The target is an ATPase with chaperone activity from Orrella; the sequence may be only one domain of it.

Target: MSDERQILIPQAFLRLYQHPVSGKPIAPRAWLEERHELCEDFSQLLAQQVQAKVLDLGITRDDALERVARGLDADPAPLSLSAQEISWVKSRVAEILYHG

Starting design, an antibody Fv, with each chain numbered sequentially from its first residue: VH: DVQLQESGPSLVKPSQTLSLTCSVTGDSIANFVLSWIRKFPGNRLEYMGYVRFTGKTYYNPSLKSRISITRDTSKNQYYLDLNSVTTEDTATYYCANLEFYYWGQGTLVTVSA VL: DIVLTQSPATLSVTPGNSVSLSCRASQSLYSHLHWYQQKSHESPRLLIKAVSESISGIPSRFSGSGSGTDFTLSINSVETEDFGMYFCQQSVQLPYTFGGGTKLEIK

Folding the sequences together gives this model.
């Protein structure tokens, strides 16, 4: 299960890197694999930060998630992630936190 | 207000190991991927490699296993080790985040007998 | 490795004039080309990412254009604080590589 997730790139992630008119990939497969792994690893980090805020501040998971999401939006220039990747990451963080 | 700062010796003898530290302060997102870059005399820049928060590394093949990049999350520090240096490793060494938006001030390391 | 060739190596300009700096790649970068400025005794500073995307805090006189293998950094109405080194950098393929730089100097 987890190995398949690490090997396979979700279709929603692949669509971030297709030319909007031609549908052609905008980068080599290996680059896409690296971008997906980067975004997945970052999502895991942010999920840990959400959990830490819940514990440290005594706030709800929804409130902590909103604070982390606002932080991503407030300073996107220093991040390696595109706006579409940031949106993907926000969705992925919610999946991690509420999976279950 | 993320800040990166390199530290380490400014002079290293040939055949020894060059060891540098990058200390990071500020937002933990900036610590997600830490890269090392060096600038040779004559303004040539070389990407050396990275370490991710997960511990995954990438090393430029030009450094041929001489390089090791590690981290200590409890100290918020990142380390560069470059083994078996020669005078050709004389350069200013920088640490930077993945998109190279935040850079350290750089530290000049001279390799000389 | 992807080779980035910058030209000219040195560009002398009178403040107030506009200039263009070239970066040519040995293979397609798609849109993964970035520009940096480095002044004497300073660290590089990101000017333009992804060919043409602006960076907060960078003057609007800096702009980027190009695609594929040919890219240009344009500086409209050069100011005295703009003198220094300019580098292009590709992020399409590891290892990331930099161009050899263009030195912008006062005429």
């Amino acid at each position: 299960m987890s190995d398949e997730r690490q090997i396979l790139i979700p279709q929603a992630f692949l669509r971030l890197y297709q030319h909007p008119v031609s549908g052609k990939p905008i980068a080599p497969r290996a680059w896409l694999e690296e971008r997906h792994e980067l975004c997945e690893d970052f999502s895991q980090l942010l999920a840990q930060q959400v959990q830490a805020k819940v514990l440290d501040l005594g706030i709800t998971r929804d409130d902590a998630l909103e604070r982390v999401a606002r932080g991503l939006d407030a300073d996107p220039a220093p991040l390696s992630l595109s706006a579409q990747e940031i949106s993907w990451v926000k969705s992925r963080v919610a999946e991690i936190l509420y999976h279950g | 207000d993320v800040q990166l700062q390199e530290s380490g010796p400014s002079l290293v003898k040939p055949s020894q190991t060059l060891s540098l530290t990058c200390s990071v302060t500020g937002d933990s997102i900036a610590n997600f991927v830490l890269s090392w870059i060096r600038k040779f005399p004559g303004n040539r820049l070389e990407y050396m490699g990275y370490v991710r928060f997960t511990g995954k590394t990438y090393y430029n093949p030009s450094l041929k296993s001489r390089i090791s990049i590690t981290r200590d999350t409890s100290k918020n520090q990142y380390y560069l080790d470059l083994n078996s240096v020669t005078t050709e490793d004389t350069a200013t060494y920088y640490c930077a985040n993945l998109e190279f938006y935040y850079w350290g001030q750089g530290t000049l390391v001279t390799v000389s007998a | 490795d992807i080779v980035l060739t910058q030209s000219p190596a040195t560009l002398s300009v009178t403040p107030g004039n506009s200039v263009s700096l070239s970066c040519r790649a040995s293979q397609s970068l798609y849109s993964h080309l970035h520009w940096y400025q480095q002044k004497s005794h300073e660290s590089p500073r990101l000017l333009i990412k992804a060919v043409s995307e602006s960076i907060s805090g960078i003057p609007s006189r800096f702009s980027g254009s190009g695609s594929g293998t040919d890219f240009t950094l344009s500086i409209n109405s050069v100011e005295t604080e703009d003198f220094g080194m300019y580098f292009c950098q590709q992020s399409v393929q590891l290892p990331y590589t930099f161009g050899g730089g263009t030195k912008l100097e006062i005429k």

Every structure, contact and ranking described here comes from computational prediction, and none of it has been measured in an assay.

## Trial 1: VH K56N, L98T and E99W

Swapping K56N in CDR-H2 together with L98T and E99W in CDR-H3 ranks lower than the starting design, which stays as the working design. Before the swaps, Lys56 forms salt bridges with the target's Glu34 and Glu37, Leu98 packs on Leu38 and Ser80, and Glu99 packs on Ser80. The variant's pose is too uncertain to read new contacts from. One likely cost is the lost positive charge at position 56, which faces two acidic residues, but the trial doesn't separate the three swaps.

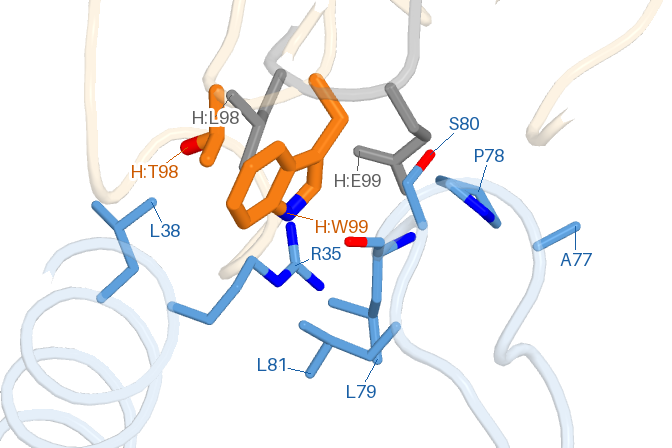
VH L98T and E99W near the target's Leu38, Pro78 and Ser80, with the old side chains gray, the new ones orange and the target's residues blue. These views use one predicted model apiece and draw its polar contacts as dashes; the text goes by what most predictions agree on, which may be fewer bonds.

## Trial 2: VH F53W and T54K, VL K49R

With F53W and T54K in CDR-H2 and K49R in the VL framework, the predicted effect is close to nil, and the working design is kept without them. Trp53 still packs on the target's Asp41 and Leu45 and adds Gln44 and Gln48. Lys54 loses Thr54's packing on Asp41 and settles on nothing. VL Arg49 makes a side-chain hydrogen bond to the backbone of Leu81, where Lys49 had only a marginal contact with Leu79. Perhaps the gains and losses offset each other.

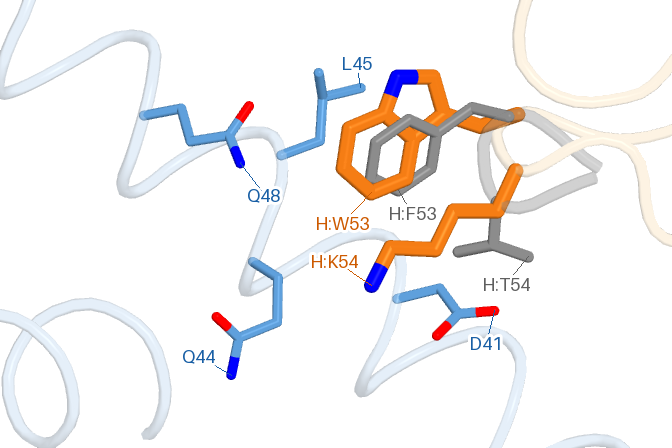
VH F53W and T54K beside the target's Asp41, Gln44, Leu45 and Gln48.

## Trial 3: VH N31I, VL H32F

N31I in CDR-H1 and H32F in CDR-L1 together rank higher, and both are carried into the working design. VL His32 packs on the target's Trp31; Phe32 keeps that contact and adds Ala27. A nonpolar aromatic ring probably suits these neighbors better than histidine does. VH position 31 has no steady contact before or after, so its share is unclear. Around it, VH Ala30 gains packing on Pro78, while Ile29 loses Leu79 and VH Phe32 loses Leu38 and Asp41.

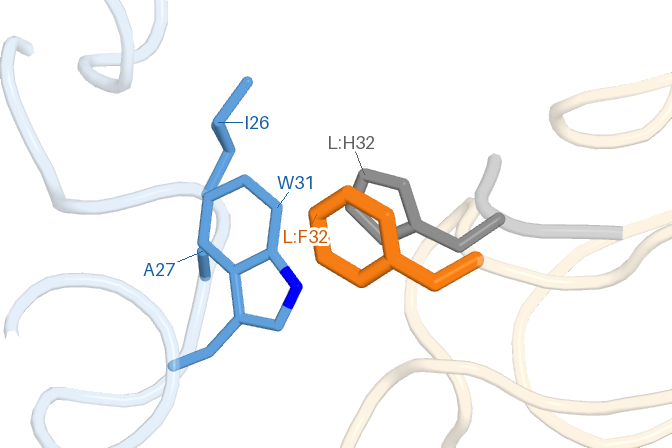
VL H32F against the target's Ile26, Ala27 and Trp31.

## Trial 4: VH F53I and K56F

This pair of CDR-H2 swaps, F53I and K56F, is predicted to bind far worse, so neither is kept. Ile53 holds on to Phe53's packing against the target's Leu45. Phe56, however, has no steady contact, where Lys56 had a salt bridge with Glu37 and packed on it. Replacing a positive charge with a greasy ring next to an acid is a plausible cause, though F53I may contribute too.

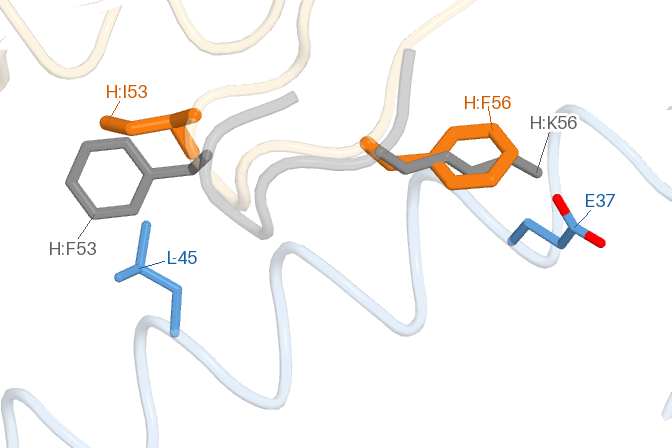
VH F53I and K56F near the target's Glu37 and Leu45.

## Trial 5: VH A30M, F32P and E99N

A30M and F32P in CDR-H1, with E99N in CDR-H3, give a positive predicted effect, and all three join the working design. Met30 packs on the target's Phe42 and Leu45, where Ala30 touched Pro78. Pro32 keeps Phe32's packing on Phe42 and adds Leu79. Asn99 gives up Glu99's salt bridge with Arg35 but gains hydrogen bonds to Ser80 from both its backbone and its side chain. Nearby, Val2, Val33 and Phe53 pick up packing on Pro78, Leu38 and Phe42, while Ile29 loses Phe42 and Leu46. The longer, nonpolar Met30 probably suits the greasy helix surface, but credit can't be divided among the three.

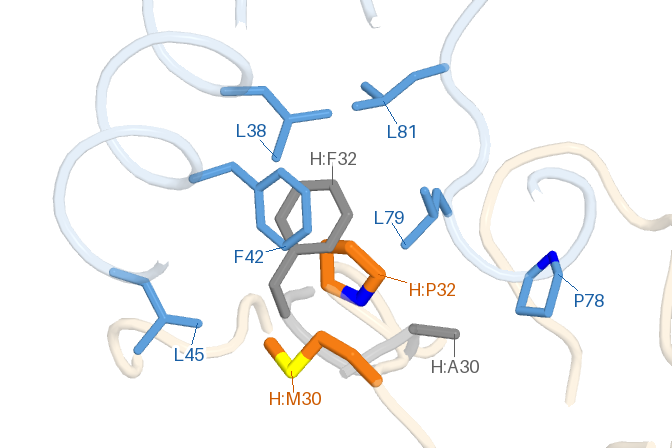
VH A30M and F32P among the target's Leu38, Phe42, Leu45, Pro78 and Leu79.

## Trial 6: VH F53M, VL Y30P and F32N

F53M in CDR-H2, combined with Y30P and F32N in CDR-L1, ranks far lower, and the working design is unchanged. All three positions start out well buried: VH Phe53 on the target's Asp41, Phe42 and Leu45; VL Tyr30 on Ile26, Ala27 and Pro28; VL Phe32 on Ala27 and Trp31. No new contacts can be read, because the predicted pose is unreliable. The swaps remove three aromatic rings at once, a likely but undivided cause.

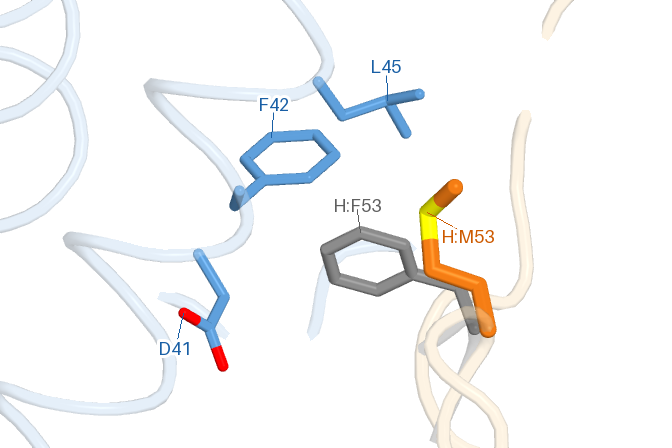
VH F53M, laid onto the earlier design's pose, by the target's Asp41, Phe42 and Leu45.

## Trial 7: VH R52Y, F53N and N99F

For R52Y and F53N in CDR-H2 plus N99F in CDR-H3, predicted affinity falls far, and none is adopted. Arg52 has salt bridges with the target's Glu34 and Glu37 and packs on Leu38; Tyr52 packs only on Asp41. Asn53 keeps just Leu45 of Phe53's three partners. Phe99 packs on Leu38 and Ser80 but makes none of Asn99's hydrogen bonds. The whole pose shifts, and Val2, Pro32 and Val33 each lose a contact. Losing Arg52's charge opposite two glutamates probably matters, though it is one change among three.

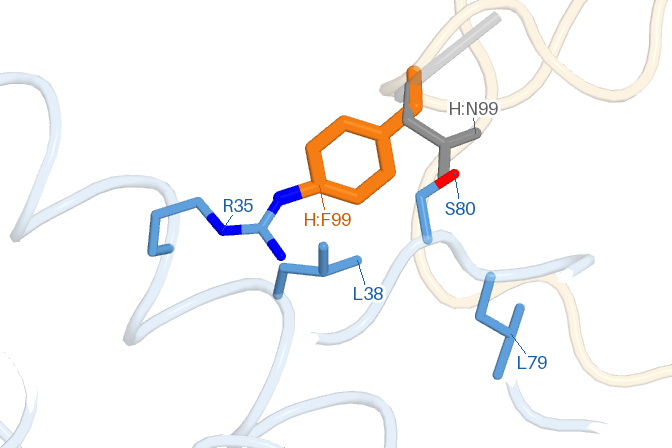
VH N99F near the target's Leu38, Leu79 and Ser80, with the old binder laid onto the new pose.

## Trial 8: VH N97W and N99F

N97W and N99F, both in CDR-H3, are predicted to bind far worse together, and the working design stands. Asn97's side chain hydrogen-bonds to Ser80 and to the backbone of Ala77 and Pro78 on the target; Trp97 only packs on Pro78. Phe99 packs on Arg35 and Ser80 without Asn99's hydrogen bonds. Arg52 gains a salt bridge with Asp41, which evidently doesn't compensate. The inference is that this patch favors small polar side chains over large nonpolar ones.

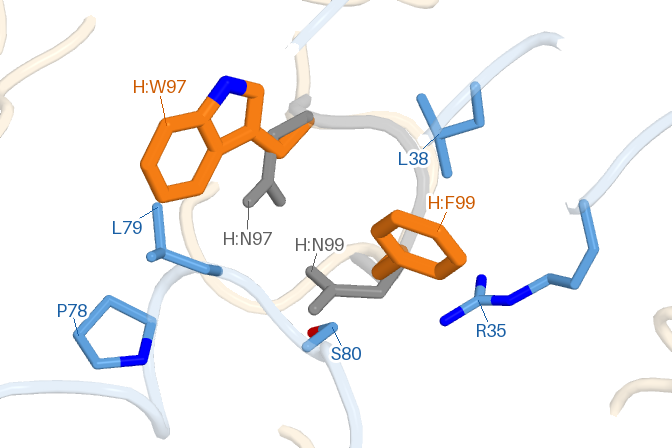
VH N97W and N99F near the target's Arg35, Pro78 and Ser80, with the old binder laid onto the new pose.

## Trial 9: VH K56N, VL Y30L

K56N in CDR-H2 and Y30L in CDR-L1 rank far lower as a pair, and neither goes forward. Lys56 has a salt bridge with the target's Glu37, and VL Tyr30 packs on Ile26, Ala27 and Pro28. The variant has no trustworthy pose, so what replaces those contacts is unknown. Asparagine can't supply lysine's charge and leucine can't supply an aromatic ring; either loss could be responsible.

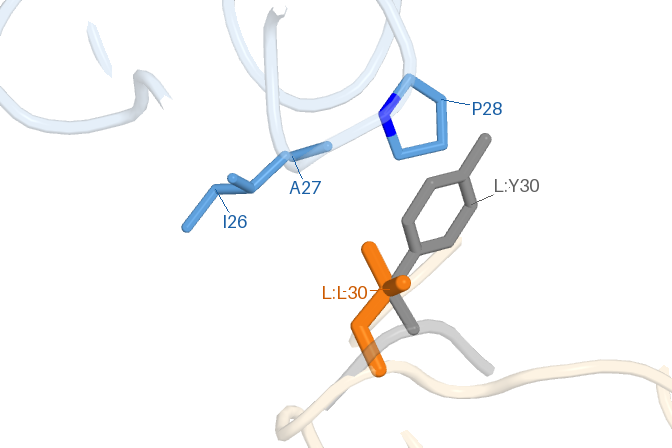
VL Y30L beside the target's Ile26, Ala27 and Pro28.

## Trial 10: VH M30S, VL Y30F

With M30S in CDR-H1 and Y30F in CDR-L1, predicted affinity is lower, and the working design is retained. VL Phe30 keeps all of Tyr30's packing on the target's Ile26, Ala27 and Pro28. VH Ser30 loses Met30's packing on Phe42 and Leu45, with only faint contact to Pro78 and Leu79. The contacts therefore point toward the small, polar serine as the weaker element, without clearing Y30F.

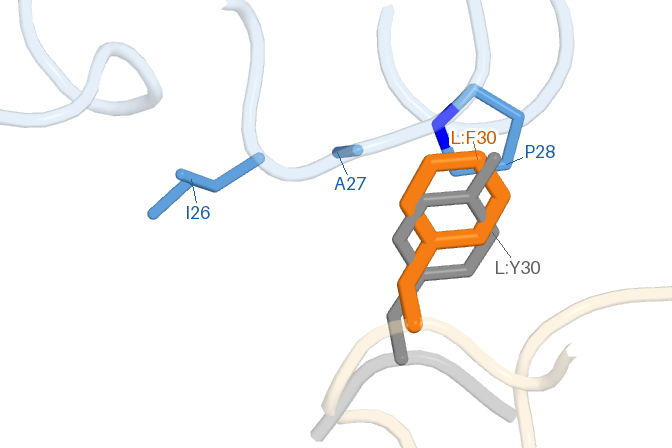
VL Y30F on the target's Ile26, Ala27 and Pro28.

## Trial 11: VH F53L and L98V

F53L in CDR-H2 and L98V in CDR-H3 have a strongly negative predicted effect, so both are dropped. Leu53 packs only on the target's Leu45, losing Asp41 and Phe42. Val98 still packs on Ser80 but loses the hydrogen bond that Leu98's backbone makes there. Asn97 also loses its bond to the backbone of Ala77. Leucine is nonpolar like phenylalanine but smaller and not aromatic, which may explain part of the drop.

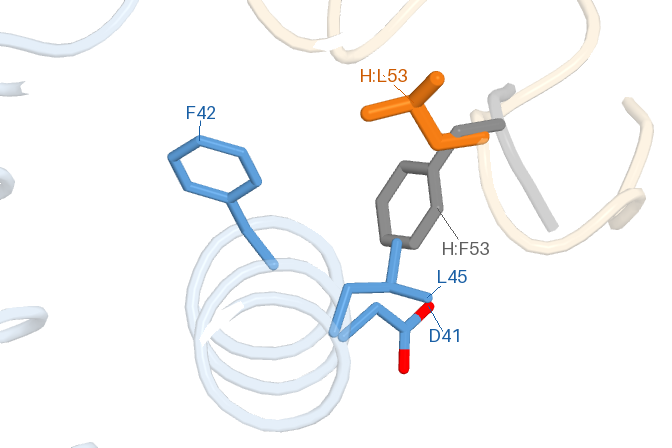
VH F53L by the target's Asp41, Phe42 and Leu45.

## Trial 12: VH L98G, VL L94Y

L98G in CDR-H3 and L94Y in CDR-L3 together rank higher, and both enter the working design. Gly98 keeps the backbone hydrogen bond to the target's Ser80 but has no side chain to pack there. VL position 94 grazes Glu34 both before and after. Asn99 even loses its side-chain hydrogen bond to Ser80, keeping the backbone one. The contacts don't explain the gain, nor show which swap brings it.

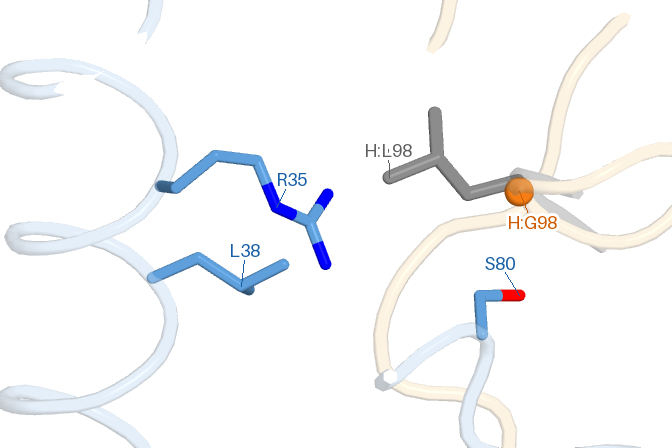
VH L98G near the target's Arg35, Leu38 and Ser80.

## Trial 13: VH I31W, VL S91W and Y94R

I31W in CDR-H1, with S91W and Y94R in CDR-L3, ranks lower, and the working design is unaltered. Trp31 packs on the target's Pro78 as Ile31 does, and VL Trp91 keeps Ser91's backbone hydrogen bond to Trp31 of the target. VL Arg94 gains a salt bridge with Glu34. Against that, Val2 loses Pro78, Met30 loses Phe42 and Asn97 loses Ser80. A new salt bridge evidently isn't enough here, and the source of the loss is unresolved.

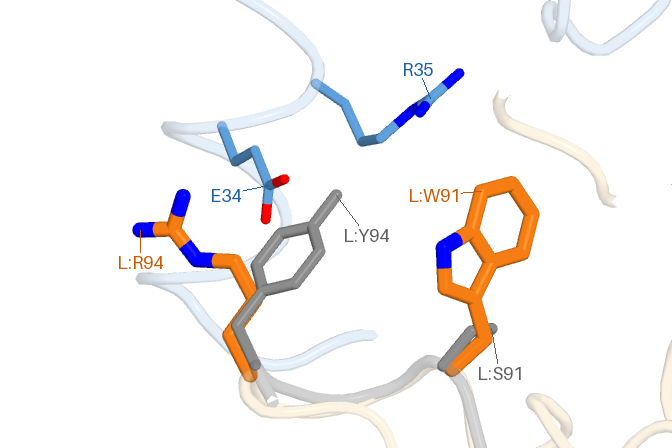
VL S91W and Y94R near the target's Glu34 and Arg35.

## Trial 14: VH N99Y, VL Y94A

Combining N99Y in CDR-H3 with Y94A in CDR-L3 is predicted to bind worse, and neither is kept. Tyr99 packs on the target's Ser80 and Leu81, but the backbone hydrogen bond to Ser80 disappears, as does Asn97's side-chain bond to the same residue. VL Ala94 loses only a marginal contact with Glu34. Added bulk at position 99 may be displacing polar contacts.

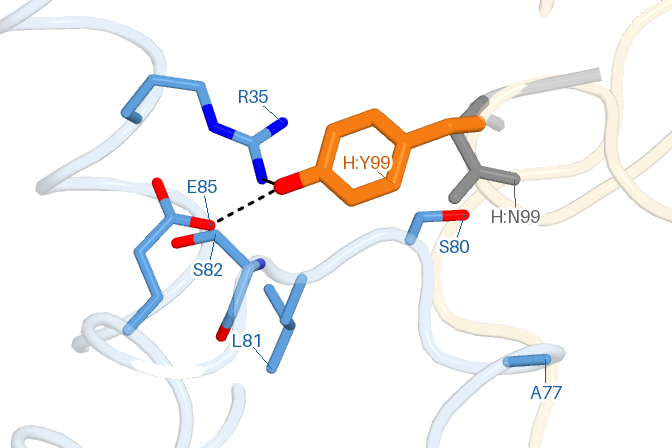
VH N99Y near the target's Ala77, Ser80 and Leu81.

## Trial 15: VL F32A and Y94N

F32A in CDR-L1 and Y94N in CDR-L3 lower the predicted affinity, so the working design carries on without them. VL Phe32 packs on the target's Ala27 and Trp31, whereas Ala32 reaches neither steadily. Asn94 loses a faint touch on Glu34, and VH Asn97 loses its bond to Ser80. The missing aromatic ring at position 32 is the likeliest cause, though not an isolated one.

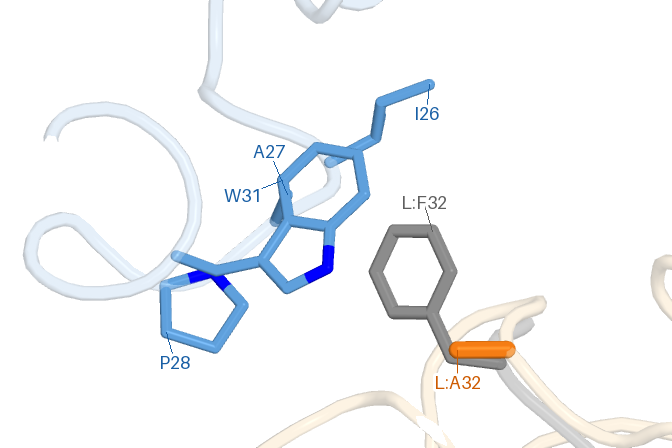
VL F32A by the target's Ala27, Pro28 and Trp31.

## Trial 16: VH Y102Q, VL Y94S

Y102Q in CDR-H3 and Y94S in CDR-L3 together rank lower, and both are set aside. Tyr102 packs on the target's Ala77 and Pro78; Gln102 has only slight contact with them. VL Ser94 has no steady contact, and Asn97 loses Ser80. A polar, non-aromatic side chain probably suits the Ala77 and Pro78 surface less well than tyrosine.

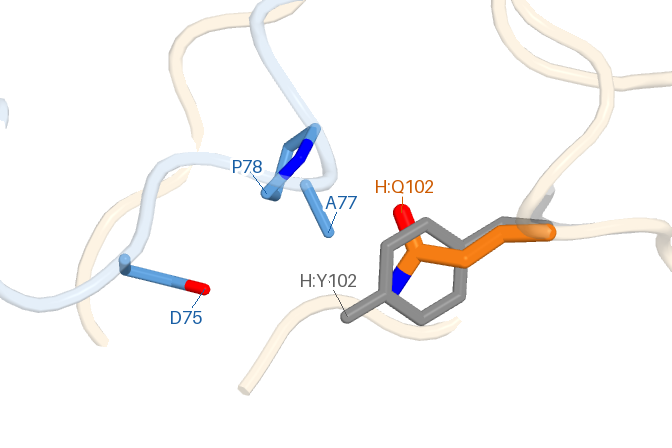
VH Y102Q near the target's Asp75, Ala77 and Pro78.

## Trial 17: VH Y102E, VL Y30M

For Y102E in CDR-H3 and Y30M in CDR-L1, the predicted effect is strongly negative, and the working design holds. Glu102 loses the packing on the target's Ala77 and Pro78 entirely. VL Met30 keeps only a weak contact with Ile26, giving up Ala27 and Pro28. Both swaps remove an aromatic ring from a nonpolar surface, so both may contribute.

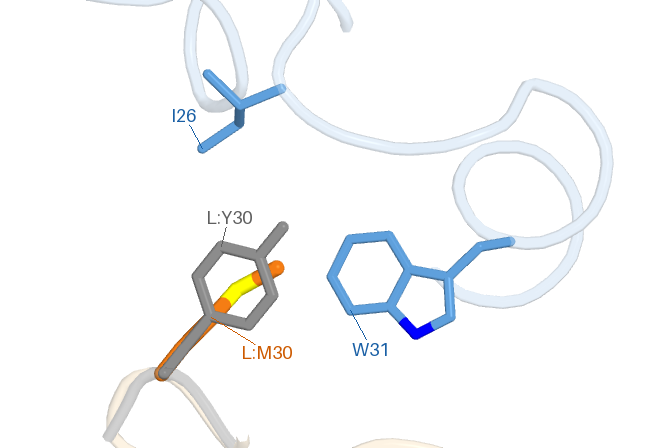
VL Y30M near the target's Ile26 and Trp31, with the old binder laid onto the new pose.

## Trial 18: VH F53Y and N97K

F53Y in CDR-H2 and N97K in CDR-H3 rank far lower together, and neither is adopted. Tyr53 gains a side-chain hydrogen bond to the backbone of the target's Asp41 and still packs on Asp41 and Leu45, but it loses Phe42. Lys97 has no steady contact, where Asn97 bonds to Ser80 and the backbone of Ala77. Lysine's longer, charged side chain seems a poor stand-in for asparagine, though F53Y may also cost something.

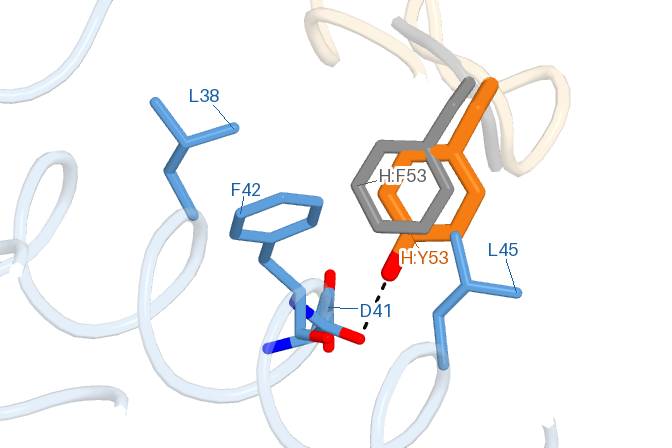
VH F53Y among the target's Asp41, Phe42 and Leu45.

## The final design

The best design is the one reached in trial 12, and it ranks far higher than the start. It carries VH A30M, N31I, F32P, L98G and E99N, and VL H32F and L94Y.

Final design: VH: DVQLQESGPSLVKPSQTLSLTCSVTGDSIMIPVLSWIRKFPGNRLEYMGYVRFTGKTYYNPSLKSRISITRDTSKNQYYLDLNSVTTEDTATYYCANGNFYYWGQGTLVTVSA VL: DIVLTQSPATLSVTPGNSVSLSCRASQSLYSFLHWYQQKSHESPRLLIKAVSESISGIPSRFSGSGSGTDFTLSINSVETEDFGMYFCQQSVQYPYTFGGGTKLEIK

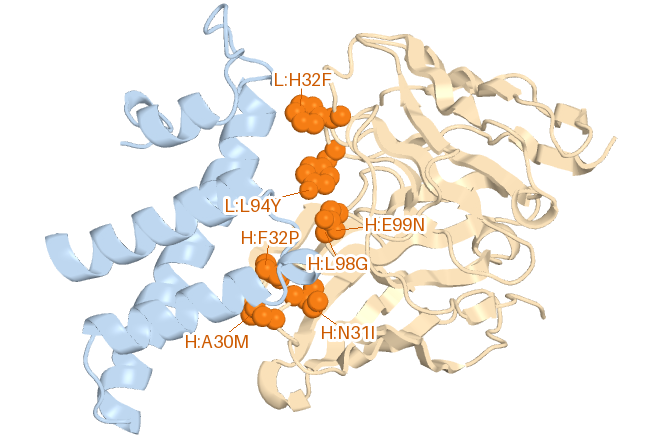
The whole final complex, with the target pale blue, the binder pale orange and the side chains that differ from the start shown as orange spheres.

## What this target wants from a binder

Every trial combined swaps, so these lessons are what the predictions favor, not isolated effects.

Opposite the target's Glu34 and Glu37, they favor positive charge: Arg52 and Lys56 in VH. Every trial that removes either one ranks lower.

Against Asp41, Phe42 and Leu45, they favor a large aromatic at VH 53. Phenylalanine is the safest choice and tryptophan roughly holds level, while trials with Ile, Met, Asn, Leu or Tyr there rank far lower. Nonpolar Met30 and Pro32 accompany a gain beside it.

Around Ala77, Pro78 and Ser80, they favor asparagine at VH 97 and 99, glycine at 98 and tyrosine at 102. Bulky aromatics at 99 rank lower in every trial, as do Trp or Lys at 97 and Gln or Glu at 102.

On the loop from Ile26 to Pro28 and neighboring Trp31, they favor aromatics in VL: Tyr30 and Phe32. Phe30 preserves the contacts, but its trial is clouded by M30S.

VL 94 remains unsettled. Tyrosine arrives with a gain and its replacements with losses, yet its contact is marginal, and even a new salt bridge from arginine doesn't help. The main things to avoid are lost charge facing the glutamates, lost rings on the nonpolar patches, and bulk near Ser80.